# Changing a minibinder against transcription elongation factor GreB

The target is GreB from Desulfallaceae: MQERVELTKQTYENLIAGLVQVEEVKEDLLKDFFPDEIKERNKMMQTIENYISCVSQLAQNIKISETADNKLPMVLIGSEVDLEDLDYNETTKLRIMLPGEDMDIDDASCLSPIGTSLLLKKVGEEIAVQTPGGVCRYRVNAISLPYY

The starting binder has 94 residues: MLHSLRRFFLRLLALARDAVRGLPELEAVIDRLEEIARDESLSLSEKFRAFNAEWARFMAILARQRDRISEDDRRIIRRVDRSVFFNMPPLPPQ

Backbone model:
């Protein structure tokens, strides 16, 4: 039997609101981000549609509990992620966001290579991100989802 | 640059400008980066490619002049550099 995820009512409502926001903005956002790169735009749309499908399926199995610890099994848009930089043995923390004016310096766009690579990743999983200087490797050490 | 990201990148550039205050070569690259970010005539891919090229130039000059920048200001620049990296679309490198 698969263990059910437990969230407070507020965190669950925030999760659902986030899914609705992604649905509402995805087409305009991807046209803005990839105006001329049709193949890349379509590939990213498939990634976003898969994200929506997976998170919607997760949401159907969530138990509402006022004592829940609000832990989720994977990185979502809005998650704060603790990463280990495997090349330099350093840690860093970032929050995955839809790109927008309200982003902070330590936020990563979910449409960036690192943000896209992190979506739906679980604690302990590794990602490799291509940069001009070579491949950067990270491990997901922790995931949290702030209430707001 | 995206409407959703243009103001954000301009805020990042303001932090970098403050960190390299008094260094004309680096400030001039920031000027060019701000012009690229504001340029409405470039396609998004043209804008990101131009921005990446100028940012790489900024970081190369900064490496050569790093002794002229305080440790605190270099720390700010590393955070800006990470944020630039985190928020670029998956475009091919130059």
């Amino acid at each position: 039997m698969q263990e059910r995820v437990e969230l407070t009512k507020q965190t669950y409502e925030n999760l659902i609101a986030g899914l609705v926001q992604v649905e509402e903005v995805k087409e305009d956002l991807l046209k803005d981000f990839f105006p001329d790169e049709i193949k890349e735009r379509n590939k990213m749309m498939q990634t976003i549609e898969n994200y929506i499908s997976c998170v919607s399926q997760l949401a159907q199995n969530i138990k509402i509990s006022e004592t829940a610890d609000n832990k989720l099994p994977m990185v979502l848009i809005g998650s704060e992620v603790d990463l280990e930089d495997l090349d330099y043995n350093e840690t860093t923390k970032l929050r995955i966001m839809l790109p927008g004016e309200d982003m902070d310096i330590d936020d990563a766009s979910c449409l960036s290579p690192i943000g896209t690579s992190l979506l739906l990743k679980k604690v302990g999983e590794e990602i490799a991100v291509q940069t001009p200087g070579g491949v950067c490797r990270y491990r997901v050490n922790a995931i949290s989802l702030p209430y707001y | 640059m995206l409407h959703s990201l243009r103001r954000f990148f301009l805020r990042l550039l303001a932090l970098a400008r403050d960190a390299v205050r008094g260094l004309p070569e680096l400030e001039a690259v920031i000027d060019r980066l701000e012009e690229i970010a504001r340029d409405e005539s470039l396609s998004l891919s043209e804008k990101f490619r131009a921005f990446n090229a100028e940012w790489a130039r900024f970081m190369a000059i900064l490496a050569r002049q790093r002794d002229r920048i305080s440790e605190d200001d270099r720390r700010i620049i590393r955070r800006v550099d990470r944020s630039v990296f985190f928020n670029m679309p998956p475009l091919p490198p130059q």

The site on GreB includes an aromatic pair, Phe33 and Phe34, and a loop from Pro99 to Asp106 that mixes acidic side chains with the hydrophobic Met103 and Ile105. Beyond these lie a surface formed by Leu94, Ala108 and Ile114, and a turn around Pro132. The starting binder lays helix 1 along the acidic loop and helix 4 across Ile105 and Ala108, while its C-terminal tail reaches the aromatic pair.

All structures and binding effects described here are computed predictions, not measurements. Each candidate is made from the best design so far and compared with it. Changed residues always belong to the binder, and the residues they touch belong to the target.

## L5K + R79H

Leu5, in binder helix 1, packs against the target's Phe33 and Pro99. Arg79, in helix 4, lies on Ile105 and forms a salt bridge with Asp106.

The candidate scores below the starting design. It has no reliably predicted pose, so its contacts cannot be read. Putting a charge on a hydrophobic patch and removing a salt-bridge partner could each be responsible.

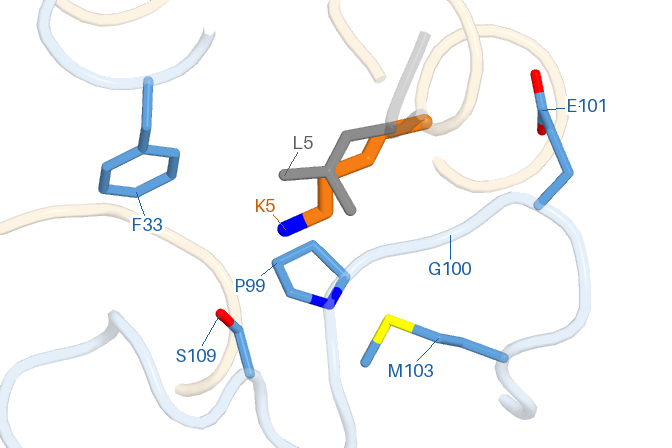
L5K near target Phe33 and Pro99, with the old side chain gray, the new one orange and the target's residues blue. These views use one predicted model apiece and draw its polar contacts as dashes; the discussion ignores those that don't recur across predictions.

## L2M + L5Y + F86I

In helix 1, Leu2 grazes the target's Asp32, and Leu5 touches Phe33 and Pro99. Phe86, in helix 4, covers Leu94, Ala108 and Ile114 and makes a backbone hydrogen bond to Ser112.

This combination also scores below the start. Ile86 keeps the partners of Phe86, but Tyr5 loses Pro99 and Met2 finds no lasting contact. That hints at a poorer fit for helix 1, although no change is isolated.

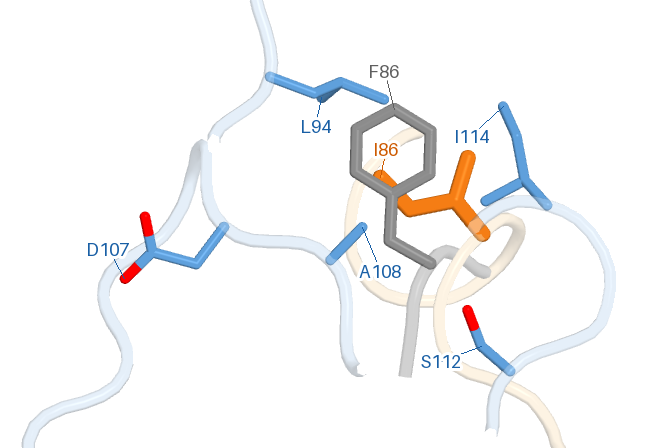
F86I beside target Leu94, Ala108 and Ile114.

## L44Y + P90V

Leu44, in binder helix 3, rests on the target's Phe33. Pro90, in the tail, packs against Phe34 and Pro113.

The candidate scores about level with the start and is set aside. Tyr44 extends its reach to Pro35 and Glu37, while Val90 keeps only Pro113 and binder Phe86 loses Ala108. The gains and losses may cancel.

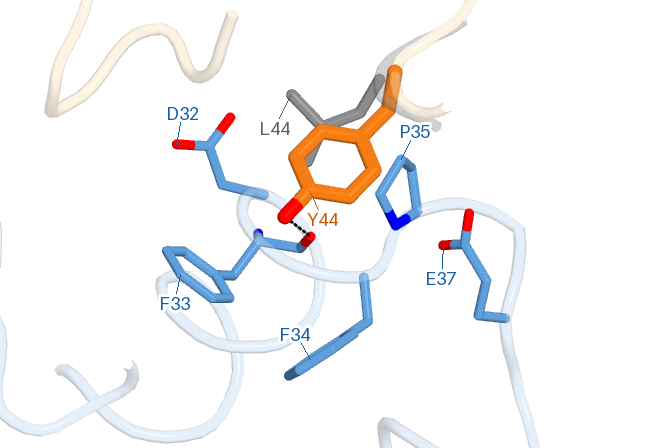
L44Y beside target Phe33, Pro35 and Glu37.

## L44P + R49K

Both positions are in helix 3, where Leu44 touches the target's Phe33 and Arg49 only brushes Glu37.

Again there is little difference, and the starting design stays. Pro44 packs on Pro35 instead, and Lys49 has no steady partner. With tyrosine and proline both apparently tolerated, position 44 seems undemanding.

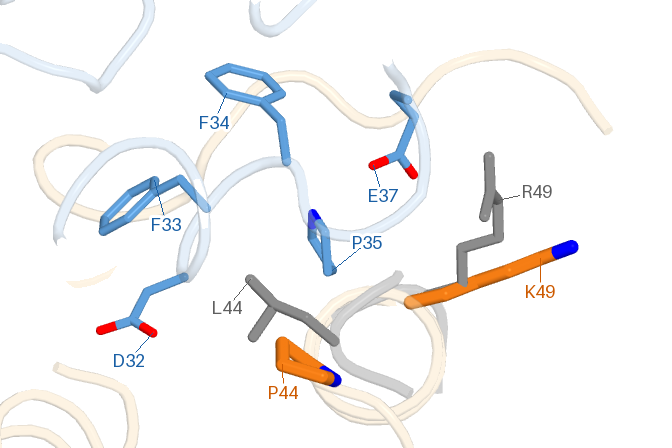
L44P and R49K near target Phe33, Pro35 and Glu37.

## S4Y + L91Y

Ser4, in helix 1, shares a backbone hydrogen bond with the target's Glu101. Leu91, in the tail, has no consistent contact.

The pair scores above the start and becomes the best design so far. Tyr4 packs against Phe33, Pro99 and Gly100. Tyr91 lies on Phe34 and Glu37 and hydrogen-bonds to the backbone of Phe33. Flat rings suit such aromatic and proline surfaces, so the added packing plausibly outweighs the hydrogen bonds that binder Arg11 and Asn87 give up. Either tyrosine could supply the gain.

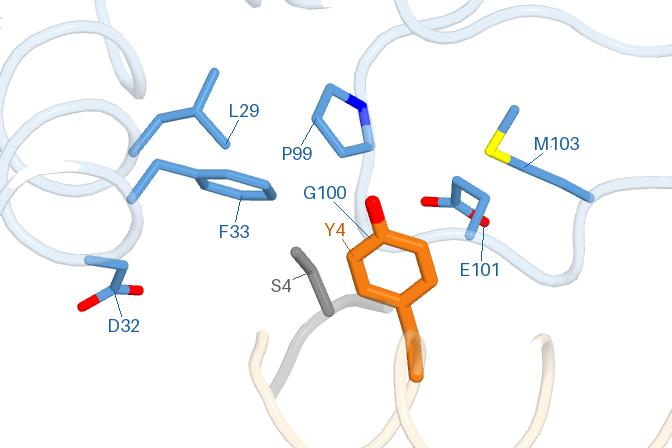
S4Y beside target Phe33, Pro99 and Gly100.

## M1P + Y4V + F85R

The binder's Met1 touches the target's Leu29 and Pro99, and Tyr4 covers Phe33, Pro99 and Gly100. Phe85, in helix 4, packs against Ile114, Val129 and Thr131.

These changes score below the best design so far. Pro1 moves to Phe33, Val4 hardly reaches Pro99 and Gly100, and Arg85 merely skims Thr131, Cys136 and Tyr138. Valine is probably too short to replace the ring, and arginine may be ill suited to a largely nonpolar surface.

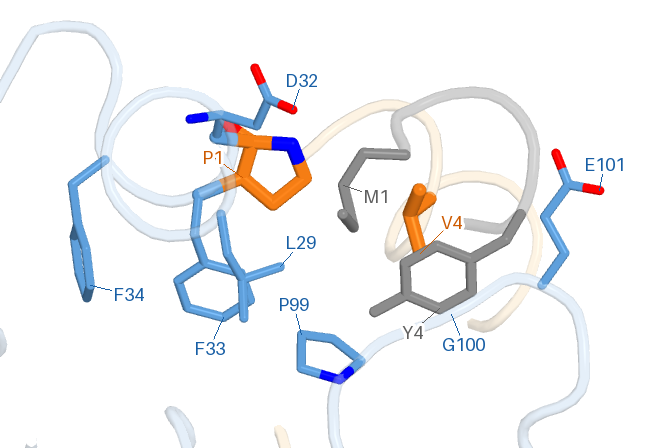
Y4V and M1P near target Leu29, Phe33, Pro99 and Gly100.

## F8L + F86A

Phe8, in helix 1, lies on the target's Met103 and Asp104. Phe86 packs against Leu94, Ala108 and Ile114, with backbone hydrogen bonds to Ser109 and Ser112.

The result is roughly a tie, and neither change is adopted here. Leu8 keeps only Asp104, but binder Tyr4 picks up Met103 and Arg11 forms a salt bridge with Asp104. Ala86 retains Ala108 and the hydrogen bonds, suggesting that the backbone matters more than the ring at this position.

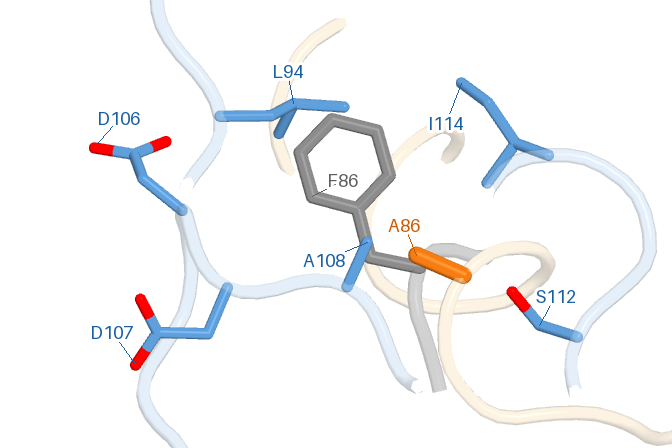
F86A near target Leu94, Ala108, Ser112 and Ile114.

## F85N + F86A + P90W

The binder's Phe85 sits on the target's Ile114, Val129 and Thr131, and Phe86 on Leu94, Ala108 and Ile114. Pro90 touches Met44 and Pro113.

This candidate scores above the best design so far, and all three changes are carried forward. Asn85 keeps Ile114 and Thr131, Ala86 keeps Ala108 and its backbone hydrogen bonds, and Trp90 packs on Pro113. Elsewhere, binder Ala56 and Met59 reach Pro132 and Gly133, and Arg75 forms a salt bridge with Glu90. Removing two bulky rings may let helices 3 and 4 settle closer, though no single change can be credited.

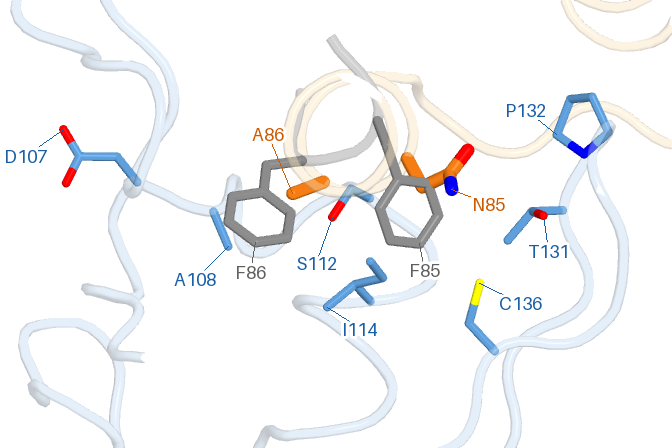
F86A and F85N beside target Ala108, Ser112, Ile114 and Thr131.

## R7Y + F8Y + Y91R

In helix 1, Arg7 grazes the target's Glu101, and Phe8 spans Met103, Asp104 and Ile105. Tyr91 packs on Phe34 and Glu37 and bonds to the Phe33 backbone.

The candidate scores far below the best design so far. Arg91 gains a salt bridge with Glu37 but leaves the aromatic pair. Tyr7 has no steady contact, Tyr8 loses Met103, and binder Tyr4 and Leu5 lose Pro99 and Phe33, respectively. The salt bridge appears unable to repay the lost hydrophobic packing.

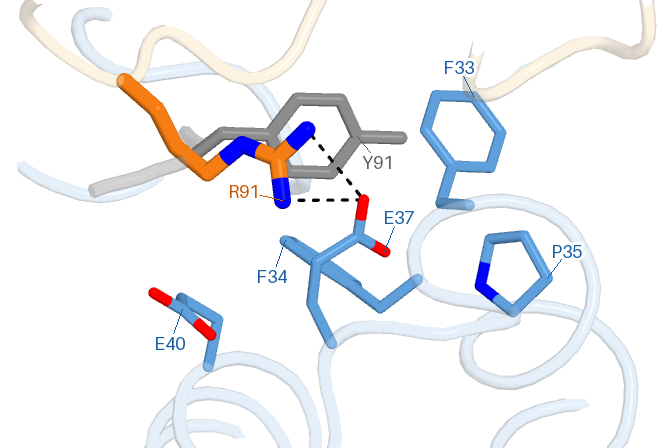
Y91R beside target Phe33, Phe34, Glu37 and Glu40.

## L12W + D81N

Leu12, in helix 1, packs against the target's Ile105. Asp81, in helix 4, makes only slight contact with Cys136.

Together the changes score far below the best design so far. Trp12 still touches Ile105, and Asn81 has no lasting partner, so the contacts do not explain the drop. Crowding by tryptophan is one possibility.

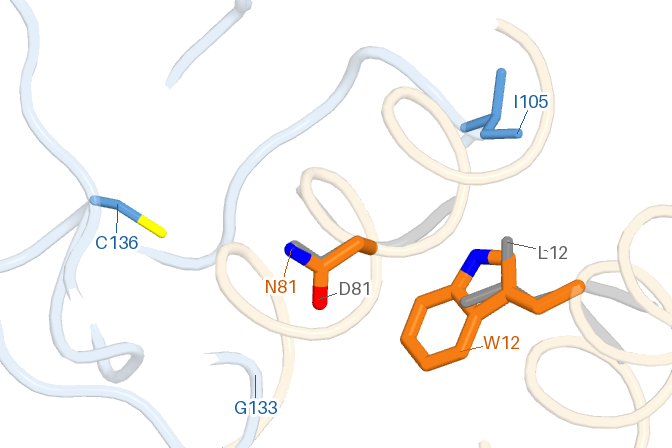
L12W and D81N near target Ile105 and Cys136.

## R78F + R79V

These neighbors in helix 4 each combine packing with a salt bridge: Arg78 with the target's Tyr88 and Glu90, and Arg79 with Ile105 and Asp106.

Replacing them leaves the candidate far below the best design so far. Phe78 packs on Asp85 and Tyr88, and Val79 on Ile105, but neither can pair with an acid. Binder Arg82 takes over Asp106 while losing Tyr138. This acidic surface probably needs positive charge as well as packing.

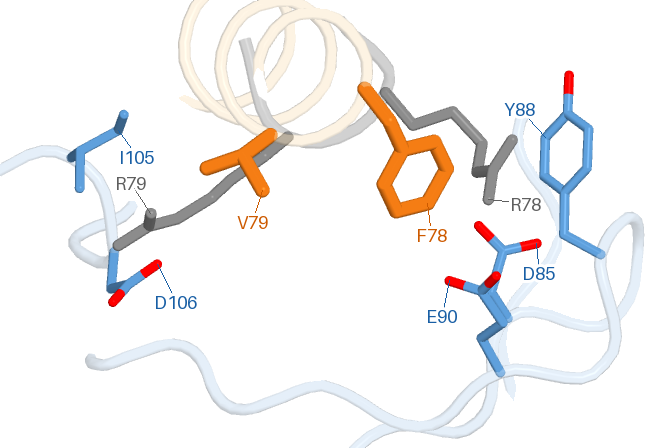
R78F and R79V beside target Tyr88, Glu90, Ile105 and Asp106.

## M1E + R7Y + F8N

At the binder's N-terminal end, Met1 touches the target's Phe33, Arg7 brushes Glu101, and Phe8 lies across Met103, Asp104 and Ile105.

The set scores below the best design so far. Glu1 and Tyr7 hold no steady contact, and Asn8 only skims Gly100 and Met103. Binder Leu5 loses Phe33, and Asn87 loses its bond to Asp107. A small polar residue at position 8 likely covers the loop's hydrophobic side chains poorly.

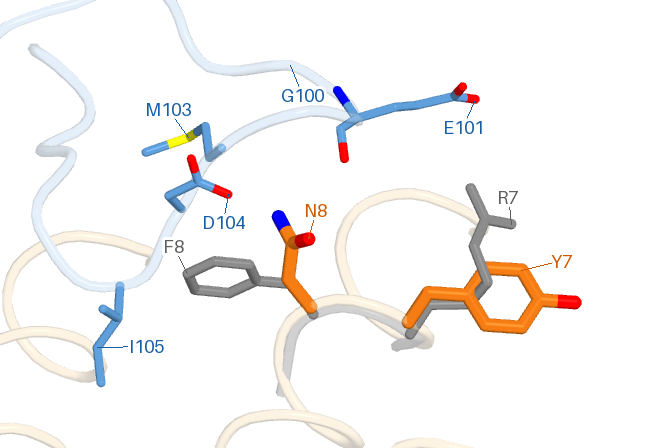
F8N and R7Y near target Glu101, Met103, Asp104 and Ile105.

## Y4N + R11K + P92E

The binder's Tyr4 covers the target's Phe33 and Pro99 through Glu101. Arg11, in helix 1, lightly touches Met103, and Pro92, in the tail, grazes Glu40.

This candidate falls below the best design so far. Asn4 trades the broad packing for a hydrogen bond to the Gly100 backbone, and Lys11 remains marginal. Glu92 makes a backbone hydrogen bond to Glu40 but brings like charges together. Both the missing ring and the repulsion could contribute.

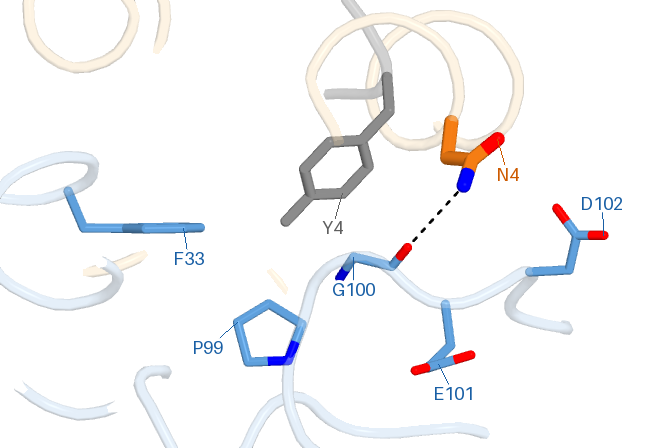
Y4N beside target Phe33, Pro99, Gly100 and Glu101.

## R78Y + R82P

In helix 4, Arg78 rests on the target's Tyr88 and pairs with Glu90. Arg82 hydrogen-bonds to Thr92 and packs along Thr92, Leu94 and Tyr138.

The changes score far below the best design so far. Tyr78 keeps Tyr88 without the salt bridge, and Pro82 has no consistent contact. Binder Ser83 also lets go of Ile105, and Asn85 of Ile114. Proline cannot donate a helical hydrogen bond, so it may distort this helix and displace its neighbors.

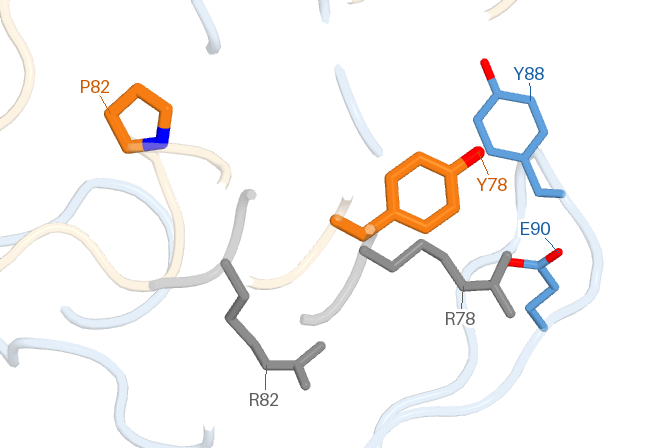
R82P and R78Y near target Tyr88 and Glu90, with the old binder superimposed on the new pose.

## F8E + N52V + M88T

The binder's Phe8 spans the target's Met103 through Ile105. Asn52, in helix 3, packs on Pro132, and Met88, just past helix 4, grazes Ser112 and Pro113.

The candidate scores below the best design so far. Val52 and Thr88 keep their predecessors' contacts, whereas Glu8 retains only Ile105, and binder Tyr4 slips off Pro99 and Gly100. Glutamate is the likeliest cause, since it brings negative charge to an already acidic loop.

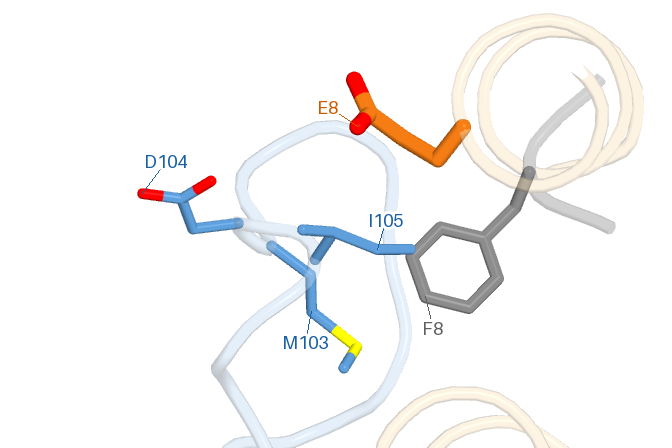
F8E beside target Met103, Asp104 and Ile105.

## S45Y + N87V

Ser45, in helix 3, hydrogen-bonds to the target's Glu37. Asn87, in helix 4, bonds to the backbone of Asp107.

The pair scores below the best design so far. Tyr45 packs on Glu37 without the hydrogen bond, and Val87 only brushes Met103, Ser109 and Ser112. These spots seem to suit compact polar side chains that can bond to their partners.

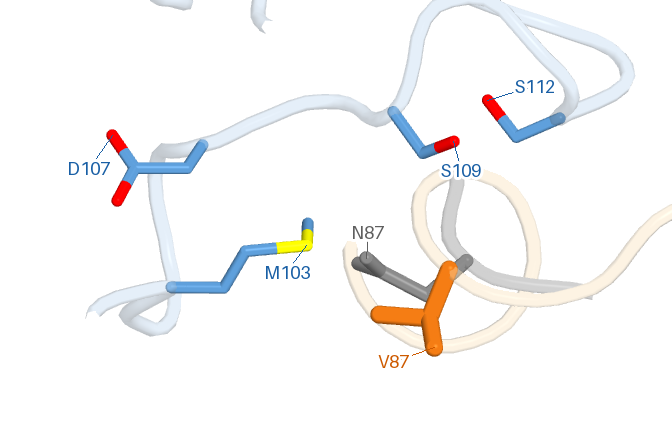
N87V near target Met103, Asp107, Ser109 and Ser112.

## N52G + A53G

In binder helix 3, Asn52 packs against the target's Pro132, while Ala53 has no steady contact.

The double glycine scores above the best design so far and is kept. Gly52 scarcely touches Pro132, and Gly53 has no stable partner, but the tail rearranges. Binder Trp90 takes over Phe34 and Glu37, while Tyr91 moves to Pro113 and Gln130 through Pro132. The glycines may make room for that move, although the contacts do not prove it.

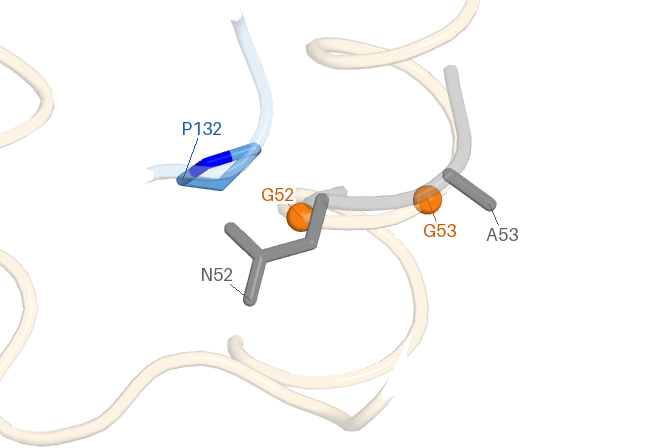
N52G and A53G beside target Pro132.

## The final design

The best design overall carries S4Y + N52G + A53G + F85N + F86A + P90W + L91Y. It scores far above the start, and its interface is predicted with confidence.

Its sequence is: MLHYLRRFFLRLLALARDAVRGLPELEAVIDRLEEIARDESLSLSEKFRAFGGEWARFMAILARQRDRISEDDRRIIRRVDRSVNANMPWYPPQ

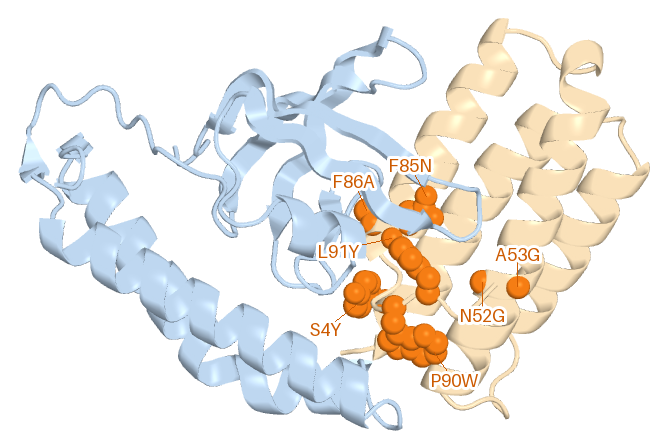
The final complex, with the target pale blue, the binder pale orange and side chains that differ from the start as orange spheres.

## What GreB wants from a binder

The predictions favor a helix 4 that carries much of the interface. Binder Arg75 and Arg78 pair with the target's Glu90, Arg79 pairs with Asp106, and Arg82 lies along Thr92, Leu94 and Tyr138. Compact polar residues suit binder positions 83 and 87, which bond to the target backbone, and position 45, which bonds to Asp36 and Glu37. Asn85 and Ala86 fit without bulky rings.

Along the target's acidic loop, the models favor tyrosine at binder position 4, a nonpolar side chain such as phenylalanine at 8, and leucine at 12 against Ile105, with Arg11 meeting Asp104. In the tail, they favor aromatic residues at 90 and 91, together with glycines at 52 and 53 in helix 3.

The predictions argue against removing the helix 4 arginines, putting proline at 82, shrinking Tyr4, making position 8 polar, or adding acids beside the target's own. Every candidate combines changes, so these preferences remain inferences about individual positions.